Q: The target is the bacterial probable Fe(2+)-trafficking protein: MSRTVMCRKYHEELPGLDRPPYPGAKGEDIYNNVSRKAWDEWQKHQTMLINERRLNMMNAEDRKFLQQEMDKFLSGEDYAKADGYVPPSA

The starting nanobody, numbered sequentially, is: QLQLVESGGGLVQAGGSMRLSCAASGSIANYLHGWHRQAPGKQRELVAAILGDVTNYDDSVKGRFTISRDNTKNTVYLQMNSLKVEDTAVYYCARMDEFVVGDDDYWGQGTQVTVSS

Computed backbone of the complex, before any changes:
Amino acid sequence: MSRTVMCRKYHEELPGLDRPPYPGAKGEDIYNNVSRKAWDEWQKHQTMLINERRLNMMNAEDRKFLQQEMDKFLSGEDYAKADGYVPPSA
Amino acid sequence: QLQLVESGGGLVQAGGSMRLSCAASGSIANYLHGWHRQAPGKQRELVAAILGDVTNYDDSVKGRFTISRDNTKNTVYLQMNSLKVEDTAVYYCARMDEFVVGDDDYWGQGTQVTVSS
Repeated sequence: MSRTVMCRKYHEELPGLDRPPYPGAKGEDIYNNVSRKAWDEWQKHQTMLINERRLNMMNAEDRKFLQQEMDKFLSGEDYAKADGYVPPSA
Repeated sequence: QLQLVESGGGLVQAGGSMRLSCAASGSIANYLHGWHRQAPGKQRELVAAILGDVTNYDDSVKGRFTISRDNTKNTVYLQMNSLKVEDTAVYYCARMDEFVVGDDDYWGQGTQVTVSS
């Protein structure tokens, strides 16, 4: 319940998920490297993307786009890009 | 291991309505779920999908079918209205991990829907 992970997005120890959110390697990667905070934020962002972009889950290209956006969001890429690359370092 | 169990199928006359349920043994939140159907001699096809509050439908069922979920009951539903003979099929619910994360899907055993003229 109170497990923590070194969150890839925020670069700090934060509460982790209670179990992998998906089966397989993708789920284990998230379980070990993504905080509950970051995951919950992604879930809200996902809904916004689908609604604003009018994504169709029947469409494989739309599903691929959503998968790519998940990877970017959870990596912390947008934060670093907005700051012009300054690493969150140590 | 997640288990999905469909129920609610049966015989219905054309123009009628039917509601299918898909009870999951675990949480359904945060996953892409869908209803698929397979008529005899045809390939299984995805007819409705739900992720969060967003729903999508195949054109053949749009306006007649409604997918929904109740996270507190870990259940996904398919409301089918204005049924046609061509809707006759075995209906399967799935958690569609292959569409989101590229892993295997979880499938139910299926429930038969037969629409008679």

A: Every structure and effect here comes from a computed prediction of the interface, not from measurement.

Q: Are N30G, D97A, E98L and F99W together harmful or helpful?

A: Helpful, by prediction, so this candidate becomes the running best. The pose shifts, and W99 lies against target Y22, K26, Q67 and M70, whereas F99 met R63. L98 replaces an idle glutamate and reaches target L66 and Q67, while A97 meets target Y22. G30's backbone hydrogen-bonds to target Q43 and Q46. Trading acids for hydrophobic groups plausibly suits this partly nonpolar surface, though no change can take sole credit.

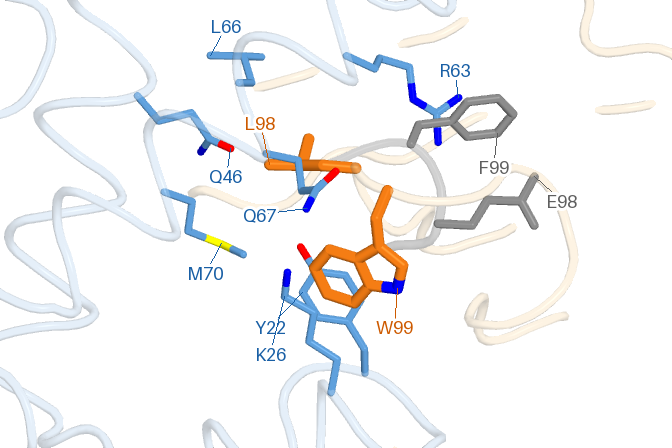
F99W and E98L near target Y22, L66, Q67 and M70, with the old binder laid onto the new pose (old side chains gray, new orange, target blue). Each close-up shows one of several predicted models, with close polar atoms joined by dashes; a bond that most other predictions lack is treated as absent in the text.

Q: Is the L51F, N56T, R95M, V101E variant worth synthesizing for tighter binding?

A: No, it is predicted to bind far worse. F51 reaches more of the target in a shifted pose, but T56 and M95 lose hydrogen bonds to the backbone of target M57 and P21. Those polar anchors may outweigh added packing.

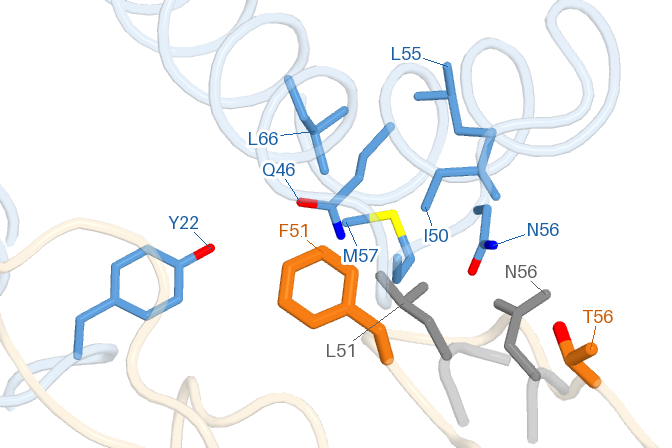
L51F and N56T near target I50, N56 and M57.

Q: Should I expect Y106R to boost binding?

A: No, expect a decline. The tyrosine rests on target Y22 and P23 and bonds to P20's backbone. Arginine finds no stable partner, perhaps because its charge suits these rings poorly.

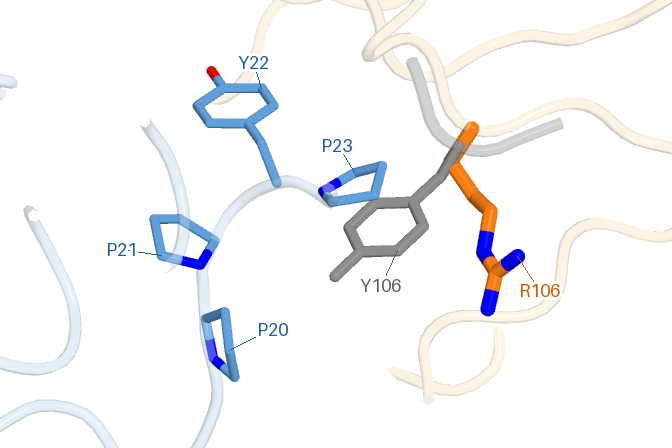
Y106R beside target P20 through P23.

Q: Do G26K, M96W, L98I and D104T harm or help?

A: They harm greatly, the prediction suggests. I98 trades target L66 and Q67 for Y22 and R63, and binder Y31 comes off target P21 and Y22. The other new side chains make no lasting contact.

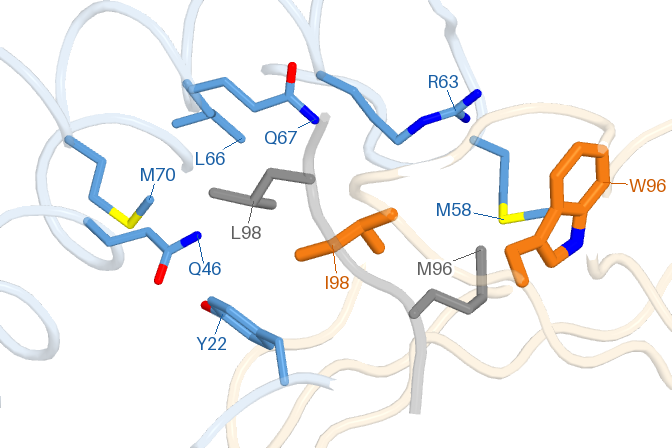
L98I and M96W near target Y22, R63 and L66.

Q: Is a candidate with G30I, Y31H, M96L and Y106W worth making?

A: No, predicted binding is far worse. No reliable pose emerges, so contacts cannot explain the loss.

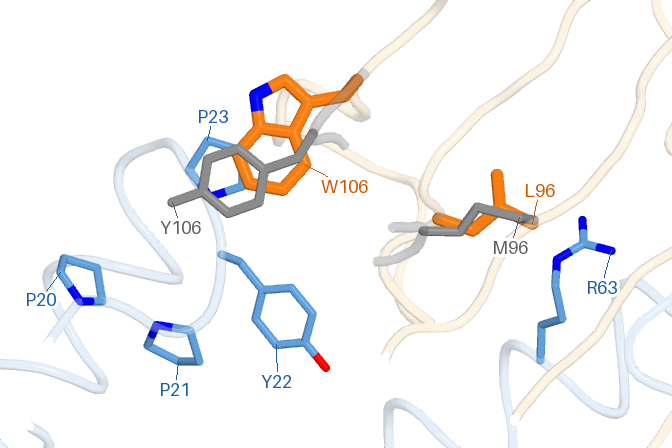
Y106W and M96L with target Y22, P23 and R63.

Q: Should G26Y strengthen binding?

A: No, expect it to weaken. Tyrosine packs against target R19, which glycine only grazes, but binder R95 comes off target Y22, possibly the more valuable contact.

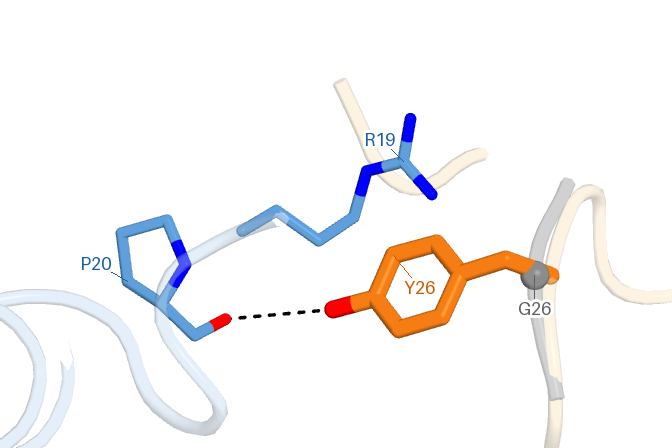
G26Y beside target R19 and P20.

Q: Is combining G30S, V54S, R95Y and L98F harmful or helpful?

A: Harmful, as modelled. F98 adds target R63, but S54 mostly releases target I50. Hydrogen bonds from binder R95 to target P21 and binder Y31 to target W39 also vanish, which the added rings may not repay.

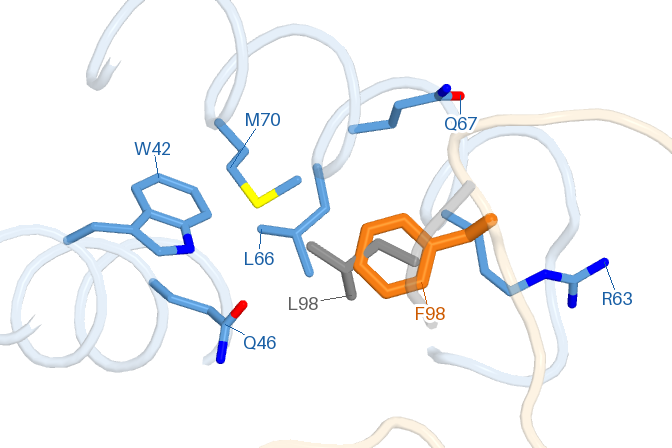
L98F near target R63, L66 and Q67.

Q: Would A29L, N56H, W99H and D105V be worth synthesizing together?

A: No, binding is predicted to fall sharply. H56 still touches the target, but H99 keeps only target Q67 of tryptophan's partners. Its smaller ring probably cannot span the patch, though the other changes may contribute.

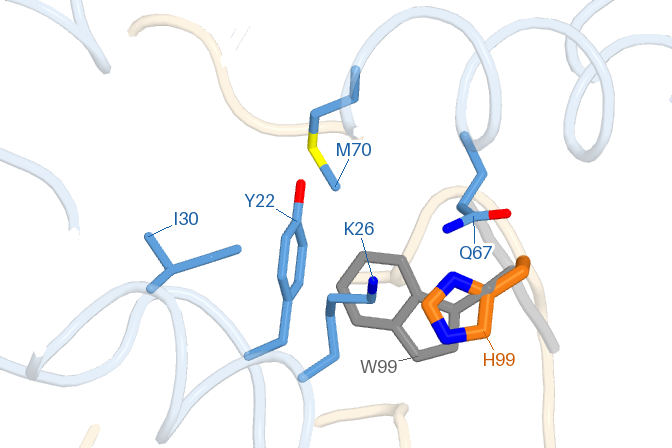
W99H near target Y22, K26, Q67 and M70.

Q: Can I expect a boost from G30L, Y31F, R95H and D105E?

A: No, expect a steep decline. F31 lacks tyrosine's hydroxyl and loses the hydrogen bond to target W39. L30 gives up glycine's backbone bonds to target Q43 and Q46, and H95 disengages.

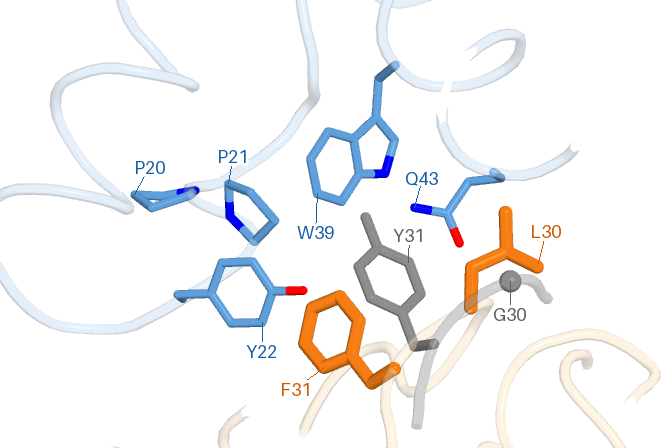
Y31F and G30L near target P21, W39 and Q43.

Q: Is Y106V harmful or helpful?

A: Helpful, the prediction says, and it joins the running best. Valine keeps only target P23, giving up P20 and Y22, while binder N56 gains packing against target M57. A compact nonpolar group may suit the proline, but the contacts don't fully explain the gain.

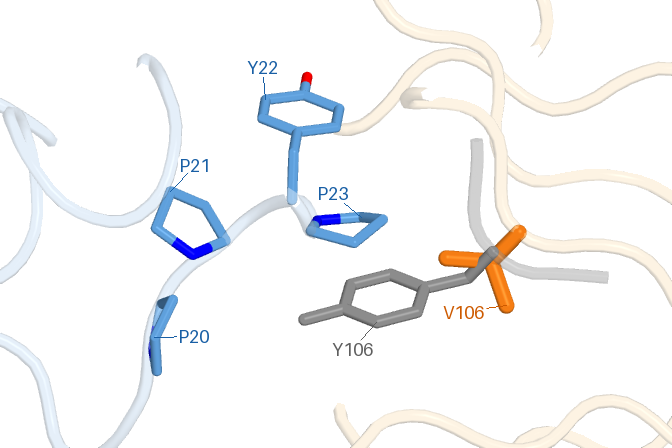
Y106V beside target P20 through P23.

Q: Is the G26E, Y31I, L51Y, Y57N variant worth making?

A: No, it is expected to bind much worse. E26 forms a salt bridge with target R19, and Y51 hydrogen-bonds to target Q43 and Q46. Yet I31 loses target Y22 and W39, suggesting that new polar bonds cannot replace the tyrosine at 31.

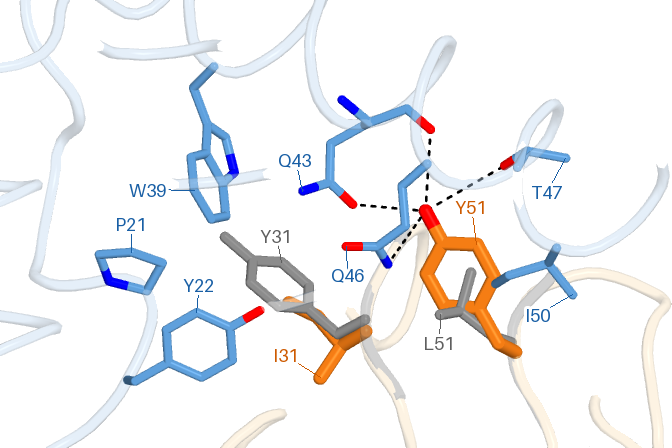
L51Y and Y31I near target Y22, W39, Q43 and Q46.

Q: Should I expect W99K to improve binding?

A: No, expect a large drop. Lysine merely brushes target Q67, abandoning Y22, K26 and M70. It has no broad ring, and its charge may be unwelcome near target K26.

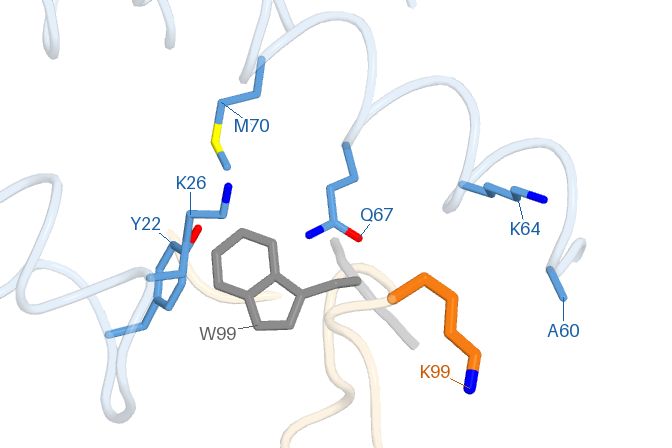
W99K near target Y22, K26, Q67 and M70.

Q: Does D103V hurt or help?

A: It hurts, by prediction. Aspartate only skims target P23 and valine holds nothing, while binder D104 picks up that proline. These contacts offer no clear reason.

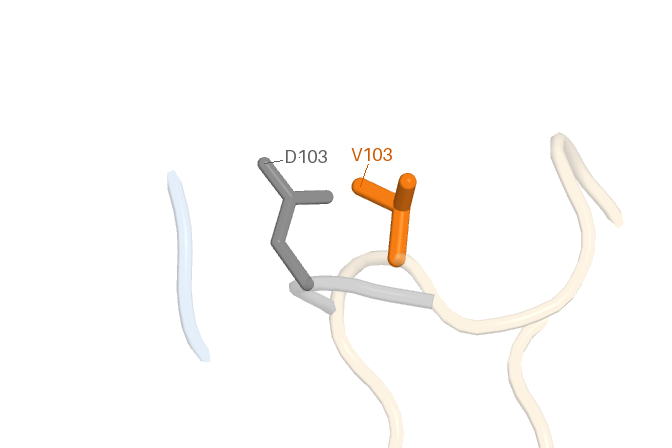
D103V, with no target residue close enough to draw.

Q: Is W99Q worth synthesizing for tighter binding?

A: No, predicted binding is far weaker. Glutamine keeps just a faint touch on target Q67, and binder A97 loses target Y22. Since a neutral replacement also fares badly, the missing tryptophan ring is a likelier explanation than charge.

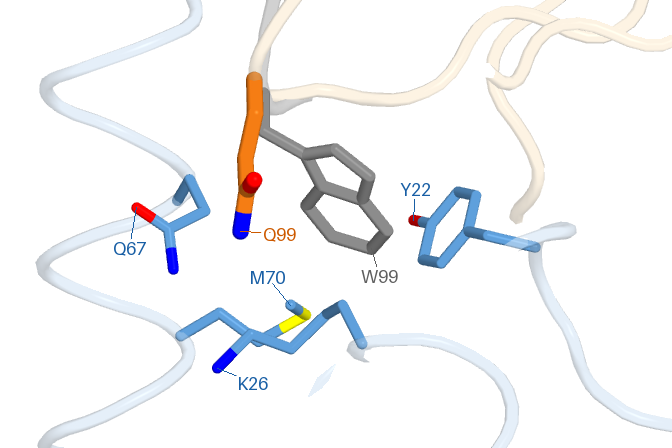
W99Q near target Y22, K26, Q67 and M70.

Q: Is L98G likely to boost binding?

A: No, expect a major decline. Removing the side chain removes its packing against target L66 and Q67, so hydrophobic bulk seems important here.

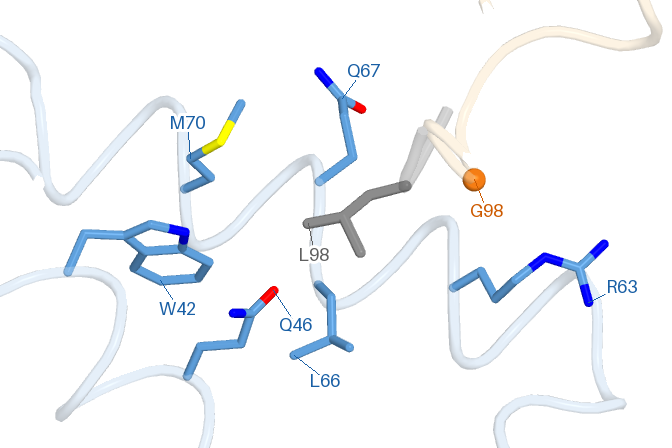
L98G near target R63, L66 and Q67.

Q: Is D105G harmful or helpful?

A: Harmful, as computed. Both residues only graze target P23, so contacts don't account for it. Glycine might loosen the binder's CDR3 loop.

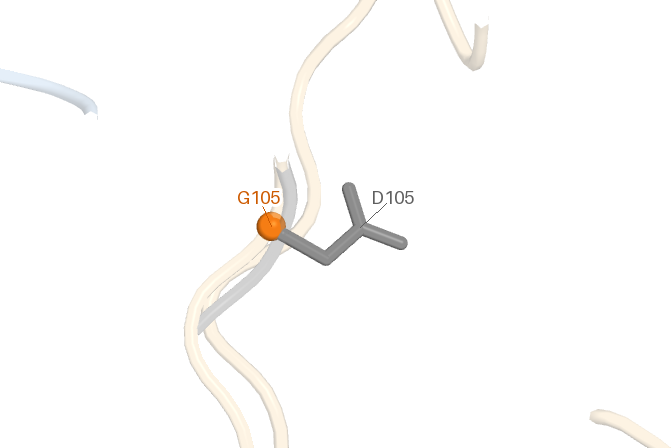
D105G, with no target residue near enough to show.

Q: Is A29S worth making?

A: Probably not; predicted binding looks about the same. Either small side chain only brushes target Q43, and the running best keeps alanine.

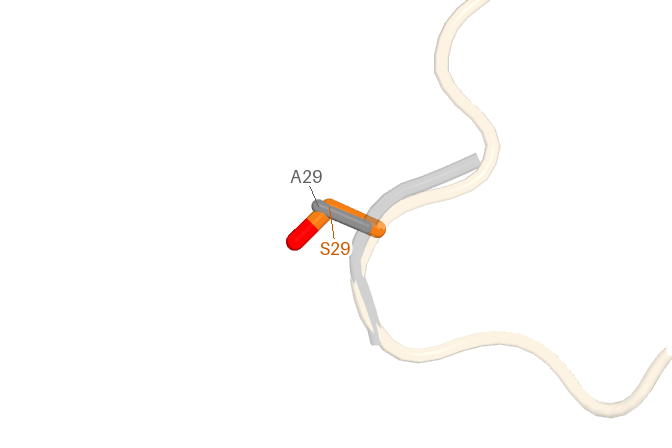
A29S, with no target residue within drawing range.

Q: Should I expect a boost from L51M?

A: No, expect weaker binding. Both residues lie against target Q46 and I50, leaving the cause unclear. Branched leucine may fit more snugly than flexible methionine.

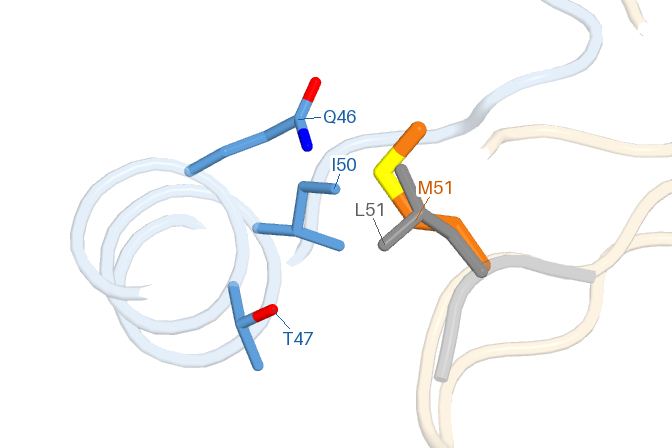
L51M beside target Q46, T47 and I50.

Q: Are R95K, M96D, L98Y and V100D harmful or helpful?

A: Very harmful, by prediction. K95 preserves arginine's contacts and Y98 adds hydrogen bonds to target Q46 and Q67, but binder G30 loses its bond to target Q46. D96 meets target Y22 as binder A97 leaves it. Placing an acid against that ring may be costly, though no change is isolated.

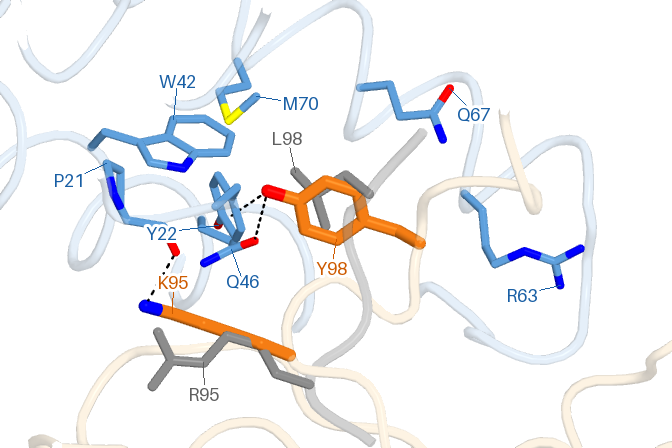
L98Y and R95K near target P21, Y22, Q46 and Q67.

Q: Which design comes out best overall?

A: The one carrying N30G, D97A, E98L, F99W and Y106V, predicted to bind far better than the start: QLQLVESGGGLVQAGGSMRLSCAASGSIAGYLHGWHRQAPGKQRELVAAILGDVTNYDDSVKGRFTISRDNTKNTVYLQMNSLKVEDTAVYYCARMALWVVGDDDVWGQGTQVTVSS

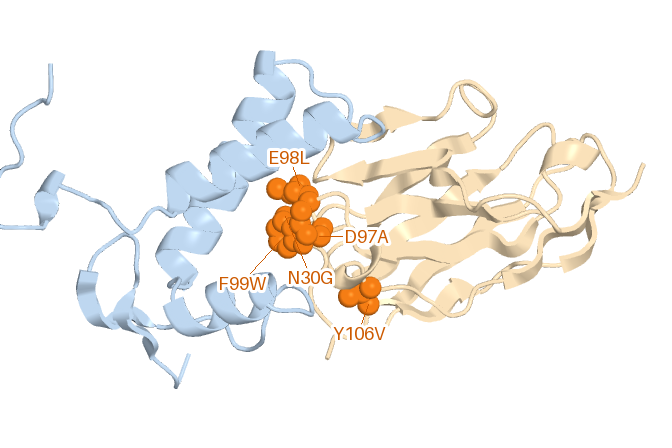
The final complex, with the target pale blue, the binder pale orange and side chains that differ from the start as orange spheres.

Q: What does this target want from a binder?

A: The predictions most clearly favor a hydrophobic CDR3: tryptophan at 99 across target Y22, K26, Q67 and M70, leucine at 98 against target L66 and Q67, and compact valine at 106 on target P23. In CDR2, they prefer leucine to methionine at 51, against target Q46 and I50.

Less certainly, since the evidence comes from combined changes, they favor small alanine at 97 and a set of hydrogen bonds: binder G30 to target Q43 and Q46, binder Y31 to target W39, and binder N56 and R95 to the backbone of target M57 and P21, respectively.

They disfavor smaller polar residues at 99, glycine at 98, arginine at 106 and tyrosine at 26. Even the binder's lightly engaged D103 and D105 look worth keeping, and extra contacts gained at the expense of established anchors tend to lower predicted binding.